# Side chains at the interface: a nanobody and a DUF3343 protein

The target is a DUF3343 domain-containing protein from Dethiosulfovibrio, possibly just one domain of it: MSEKAYALFQTQSDAQRLHRVLREREISHDVSPTPRDLSRSCGMALRFSITEVTAVSRIAESIKVPIEIAKSPDPPRLGKSSSINVPV

The starting nanobody, numbered sequentially rather than by an antibody scheme: QVQLQESGGGLVQPGGSLRLSCAASGSISGVLQMGWYRQTPGNQRELVATIYDNGITKYADSLKGRFTISRENAENTVYLQMNSLKPEDTAIYYCKYRGFEPGDPIPSYWGQGTQVTVSS

Structure prediction before any mutation:
Amino acid sequence: MSEKAYALFQTQSDAQRLHRVLREREISHDVSPTPRDLSRSCGMALRFSITEVTAVSRIAESIKVPIEIAKSPDPPRLGKSSSINVPV
Amino acid sequence: QVQLQESGGGLVQPGGSLRLSCAASGSISGVLQMGWYRQTPGNQRELVATIYDNGITKYADSLKGRFTISRENAENTVYLQMNSLKPEDTAIYYCKYRGFEPGDPIPSYWGQGTQVTVSS
Repeated sequence: MSEKAYALFQTQSDAQRLHRVLREREISHDVSPTPRDLSRSCGMALRFSITEVTAVSRIAESIKVPIEIAKSPDPPRLGKSSSINVPV
Repeated sequence: QVQLQESGGGLVQPGGSLRLSCAASGSISGVLQMGWYRQTPGNQRELVATIYDNGITKYADSLKGRFTISRENAENTVYLQMNSLKPEDTAIYYCKYRGFEPGDPIPSYWGQGTQVTVSS
């Protein structure tokens, strides 16, 4: 069971820039709508395992994309598995 | 470049213990993950145990709590304590390092492997 974290962005352009670099570097993540509790940011977020927070943060810093990291609670995955793969 | 130095392998009787160590040196600006994989002839390397920079550990399900990974941050060294060894644990054990180097994204390095043999 792994906890998830989100990278939150000021703009969709920034989110798309980091997403592209993470894909190029094969850092496992999903594109996700920004969770409703975090609605102060742009609507596009990146979601990844808590074990990747340092890697994502260091890459964002190196390409000068400002991000905020938010941790998500580790909820059970009941009955919603079909929608998990869509944002990827 | 990062160099990995593995030690602690060898021949041991069933039920015995070994402690593997792997020290990373060289051009290191951050360690993200270190761990151990093992390989038998004709098979792919399989995860044994890994530890991340935030302290989270993961183990292969088949180990049943017999192995413990730990890390010594000041020396970029990871250990694998292997207890209650069985003949099926016989393999080459490889250290894996994943980190952040100056100028490089997130490279991975493998050690050269250390043989563990569990036999009467």

Every structure and binding effect here is computed, not measured.

## The CDR2 and CDR3 side chains

The first candidate, Lys58→His/Ile106→Leu, appears detrimental to predicted binding. The binder's Lys58 only grazes target Ser2, but Ile106 in CDR3 nestles against target Ile27 and Ala55. Leucine branches differently and may fit less well, though the variant has no reliable pose to check.

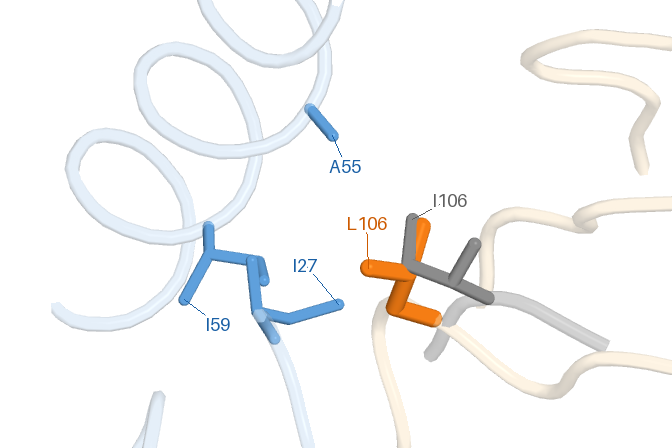
Ile106→Leu beside Ile27, Ala55 and Ile59, with the old side chain gray, the new one orange and target residues blue. These views use one predicted model apiece and draw its polar contacts as dashes; the text goes by what most predictions agree on, which may be fewer bonds.

Ser29→Met/Ile56→Thr is expected to lower affinity. Ser29 in CDR1 brushes target Arg58, while Ile56 in CDR2 rests on target Thr51. Threonine offers less nonpolar surface, a possible cost, but the new placement is uncertain.

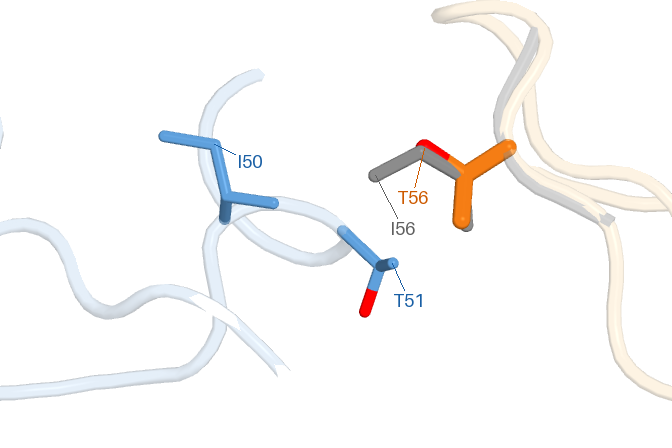
Ile56→Thr, overlaid on the earlier pose, near target Ile50 and Thr51.

Against the starting design, Ser29→Arg/Ile56→Leu/Phe100→Trp is predicted to bind more weakly. Ser29 and Phe100 both lie by target Arg58, so the swaps could bring charge repulsion and crowding there. No convincing complex emerges to confirm either.

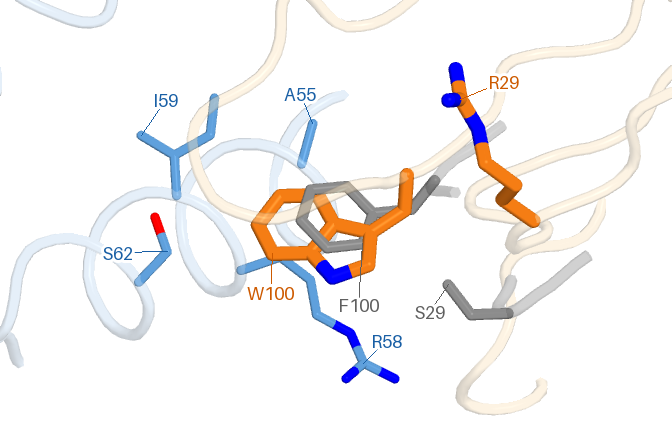
Phe100→Trp and Ser29→Arg with target Ala55, Arg58, Ile59 and Ser62.

Gly99→Lys/Pro105→Leu looks harmful to modelled binding. Gly99 has no lasting contact, and Pro105 leans on target Arg25. Replacing glycine and proline can reshape a loop, which may be why this candidate finds no dependable pose.

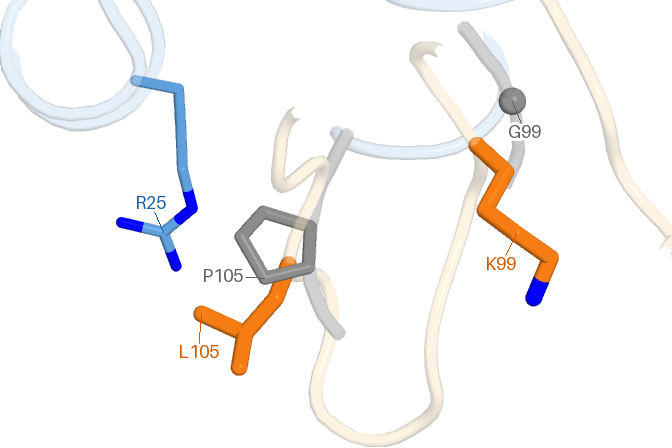
Pro105→Leu and Gly99→Lys with target Arg25.

Leu32→Thr/Arg98→Thr/Ile106→Phe is expected to reduce affinity. It removes Arg98's salt bridge to target Glu52 and alters both side chains touching target Ala55, Leu32 and Ile106. The new contacts are unresolved, and any of the three swaps could be responsible.

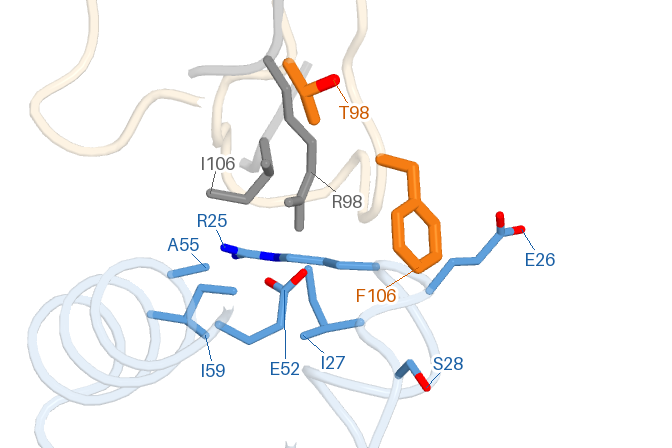
Ile106→Phe and Arg98→Thr, overlaid on the earlier pose, with target residues including Ile27, Glu52 and Ala55.

## Around the target's Ile50 and Arg25

Compared with the start, Asn54→Gln/Pro105→Leu is predicted to bind more tightly and becomes the current lead. Gln54 keeps asparagine's hydrogen bond to the backbone of target Ile50, and its longer side chain also meets target Thr51. Leu105 lets go of target Arg25, which now bonds to the backbone of the binder's Asp104. These gains seem to outweigh Leu32 leaving target Ala55 and Ile106 leaving target Ile27.

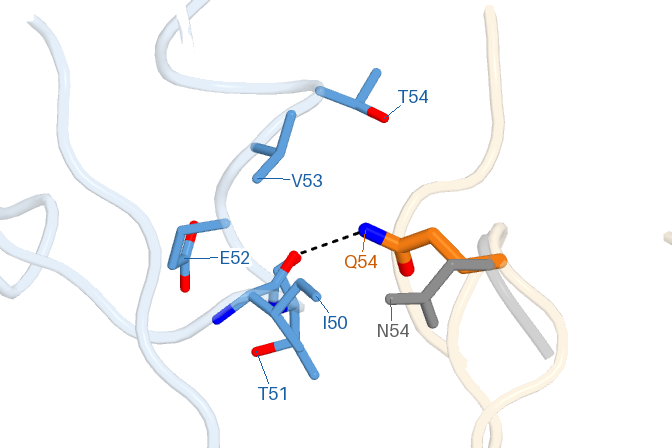
Asn54→Gln beside target residues Ile50 through Thr54.

Phe100→Leu/Asp104→Val appears unfavorable in the prediction. In the lead, Phe100 spans target Thr54, Ala55 and Arg58, and Asp104's backbone bonds to target Arg25. Leucine may cover that surface less well than a flat ring, although the variant cannot be placed with confidence.

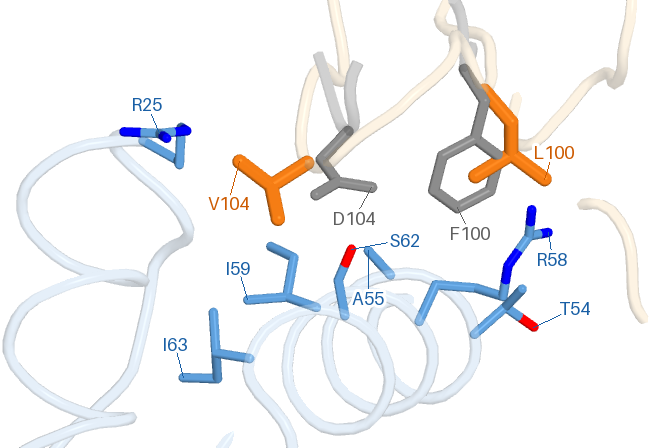
Asp104→Val and Phe100→Leu with target residues including Arg25, Ala55 and Arg58.

Val31→Phe/Gly103→Pro/Asp104→Val is expected to raise affinity, and it takes the lead. The pose shifts. Val104 trades the backbone bond for packing against target Val21 and Arg25, a good match for a nonpolar side chain. Positions 31 and 103 had no stable contacts, but Phe31 now skims target Arg58 and Pro103's backbone hydrogen-bonds to target Ser62.

Elsewhere, Leu32, Asp53 and Phe100 gain packing on target Ala55, Thr54 and Ile59 respectively, while Ser29 loses a backbone bond to target Arg58. Valine at 104 also featured in the previous candidate, so its companions evidently matter.

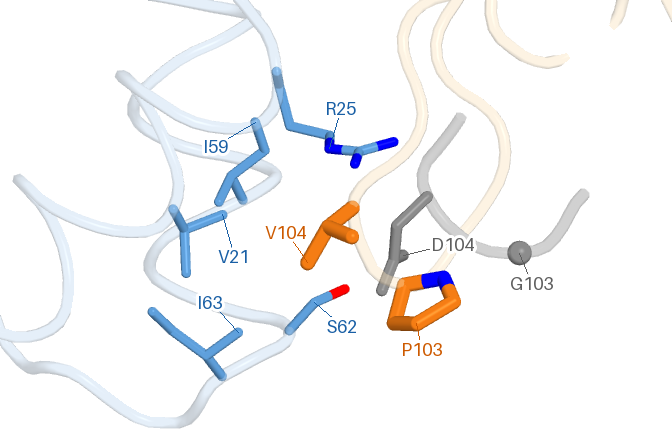
Asp104→Val and Gly103→Pro with target Val21, Arg25, Ile59, Ser62 and Ile63.

Next to this lead, Gln54→Asn/Pro103→Gly is predicted to bind far more weakly. Both swaps restore starting residues, at positions that bond to target Ile50 and Ser62, and no trustworthy pose remains. Glycine may loosen a loop that proline holds in shape, but the shorter amide could also contribute.

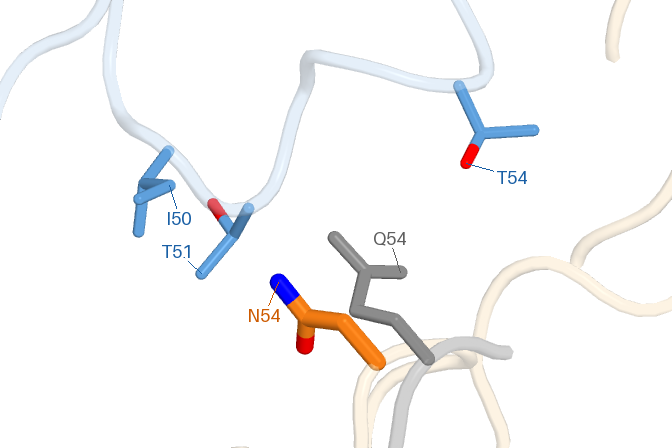
Gln54→Asn beside target Ile50, Thr51 and Thr54.

## The nonpolar patch and the CDR3 tip

Tyr52→His/Ile106→Tyr appears severely detrimental to computed binding. Tyr52 lies against target Thr51, and Ile106 now touches target Ile27, Ala55 and Ile59. A large ring with a hydroxyl may suit that nonpolar patch poorly, though the variant's pose is too uncertain to tell.

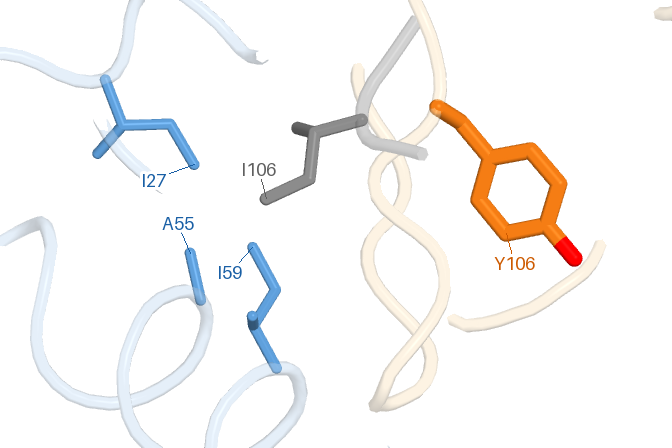
Ile106→Tyr, overlaid on the earlier pose, with target Ile27, Ala55 and Ile59.

Pro103→Gly/Val104→Pro/Leu105→Pro is expected to cut affinity sharply. Gly103 loses the bond to target Ser62, Pro104 merely brushes target Glu24 and Arg25, and position 105 moves from target Arg25 to Glu26. Ile106 also leaves target Ala55 and Ile59, suggesting that rearranging the prolines pulls the loop off the nonpolar surface.

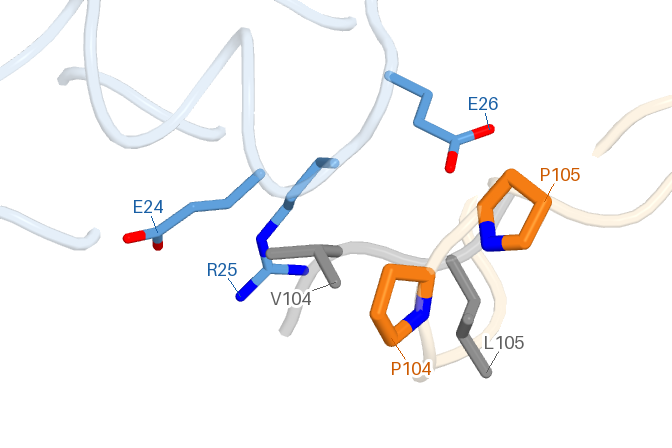
Val104→Pro and Leu105→Pro, with the old binder overlaid on the new pose, near target Glu24, Arg25 and Glu26.

The Gln33→Asn/Leu105→Lys variant is predicted to bind more tightly and becomes the lead. Neither residue at 33 holds a contact, and Lys105 only grazes target Arg25, where leucine had packed. Lysine is comfortable in solvent, but the contacts do not explain the gain.

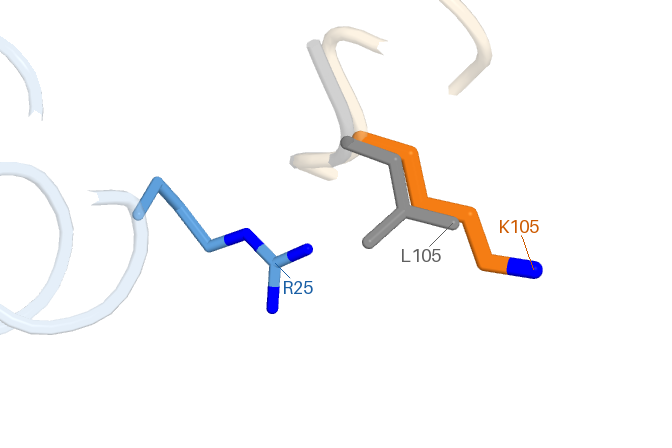
Leu105→Lys beside target Arg25.

## Along the helix from Thr51 to Ser62

Gly30→Gln/Gln54→Tyr looks detrimental to predicted binding. Gln30 replaces glycine's backbone bond to target Arg58 with its own hydrogen bond and packing. Gln54 by now only skims target Ile50, Val53 and Thr54, and tyrosine skims just the last. The cost may lie elsewhere: Pro103 loses its bond to target Ser62, while Asp53 and Ile106 lose packing on target Thr54 and Ala55 respectively.

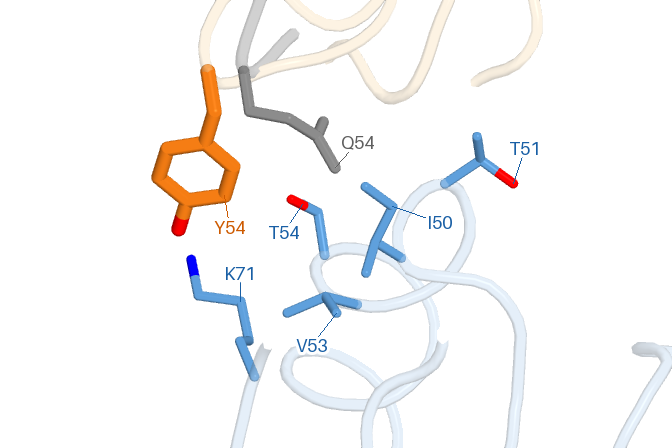
Gln54→Tyr with target Ile50, Thr51, Val53, Thr54 and Lys71.

Tyr52→Pro/Ile106→Phe is expected to lower affinity greatly, with no credible pose. Proline removes the ring resting on target Thr51 and constrains the CDR2 backbone, while phenylalanine may crowd target Ile27, Ala55 and Ile59. Every replacement of Ile106 has fared worse, though always alongside other swaps.

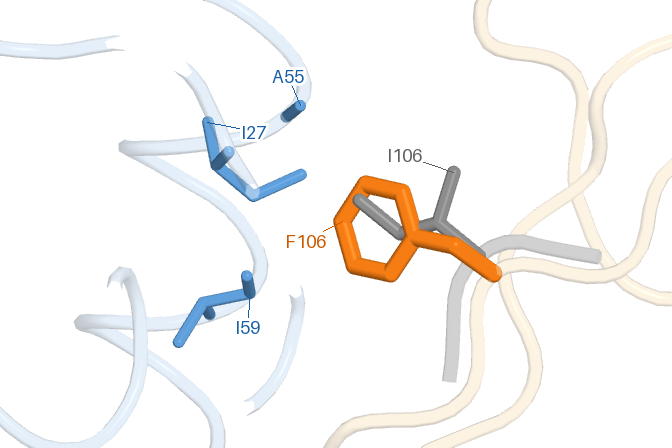
Ile106→Phe with target Ile27, Ala55 and Ile59.

Against the lead, Gly30→Asp/Phe100→Tyr/Pro103→Ser is predicted to bind much more weakly. Asp30 and Lys105 gain salt bridges to target Arg58 and Glu26 respectively, and the backbone bond at 103 moves from target Ser62 to Arg25. However, Tyr100 keeps only target Arg58, losing Ile59. Val104 comes off target Val21 and Arg25, and Ile106 off target Ala55. The new charge pairs apparently cannot repay that lost packing.

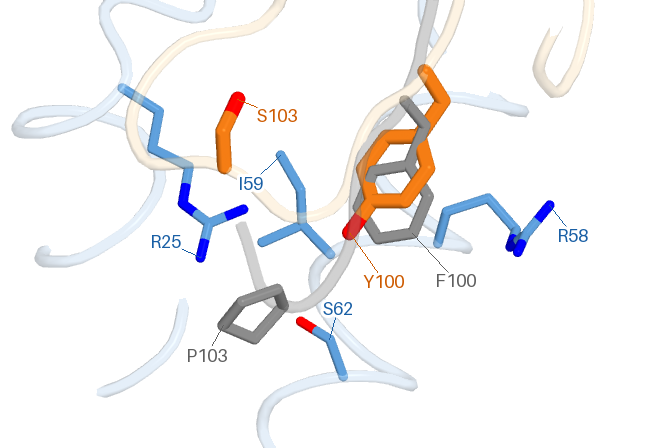
Phe100→Tyr and Pro103→Ser with target Arg25, Arg58, Ile59 and Ser62.

Asp53→Thr/Pro103→Ile appears highly detrimental to modelled binding. Asp53 hydrogen-bonds to and packs against target Thr54, and Pro103 bonds to target Ser62. Losing the carboxylate or proline's rigidity could each matter, and the variant gives no reliable pose.

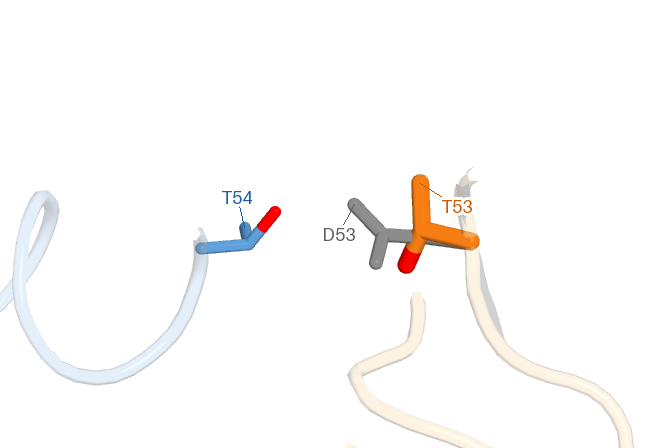
Asp53→Thr, overlaid on the earlier pose, beside target Thr54.

## What this target wants

The best design carries Val31→Phe/Gln33→Asn/Asn54→Gln/Gly103→Pro/Asp104→Val/Pro105→Lys. It has a confidently modelled interface and is predicted to bind far better than the start.

Its sequence: QVQLQESGGGLVQPGGSLRLSCAASGSISGFLNMGWYRQTPGNQRELVATIYDQGITKYADSLKGRFTISRENAENTVYLQMNSLKPEDTAIYYCKYRGFEPPVKIPSYWGQGTQVTVSS

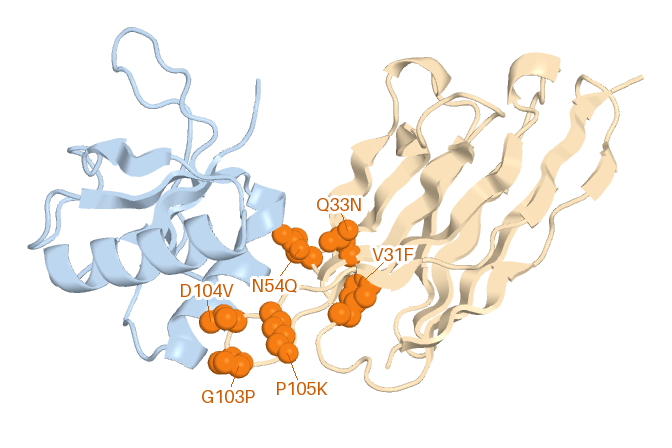
The final complex, with the target pale blue, the binder pale orange and side chains that differ from the start as orange spheres.

The predictions favor close nonpolar packing from CDR3: Ile106 on target Ile27, Ala55 and Ile59, Phe100 on target Arg58 and Ile59, and Val104 on target Val21 and Arg25. Leu32 adds a nonpolar side chain over target Thr54 and Ala55, while Tyr52 and Ile56 cover target Thr51, with Ile56 also reaching Ile50.

Around that packing, they favor a positive Arg98 opposite target Glu52, a hydrogen-bonding Asp53 at target Thr54, and backbone bonds from Gly30 to target Arg58 and from Pro103 to target Ser62. Position 105 accepts a polar lysine.

They disfavor aromatic rings at 106, replacing Tyr52, Phe100 or Pro103, and gaining polar contacts at the expense of CDR3 packing. Because every candidate combines swaps, these preferences are inferred from combinations, and none is established for a single residue.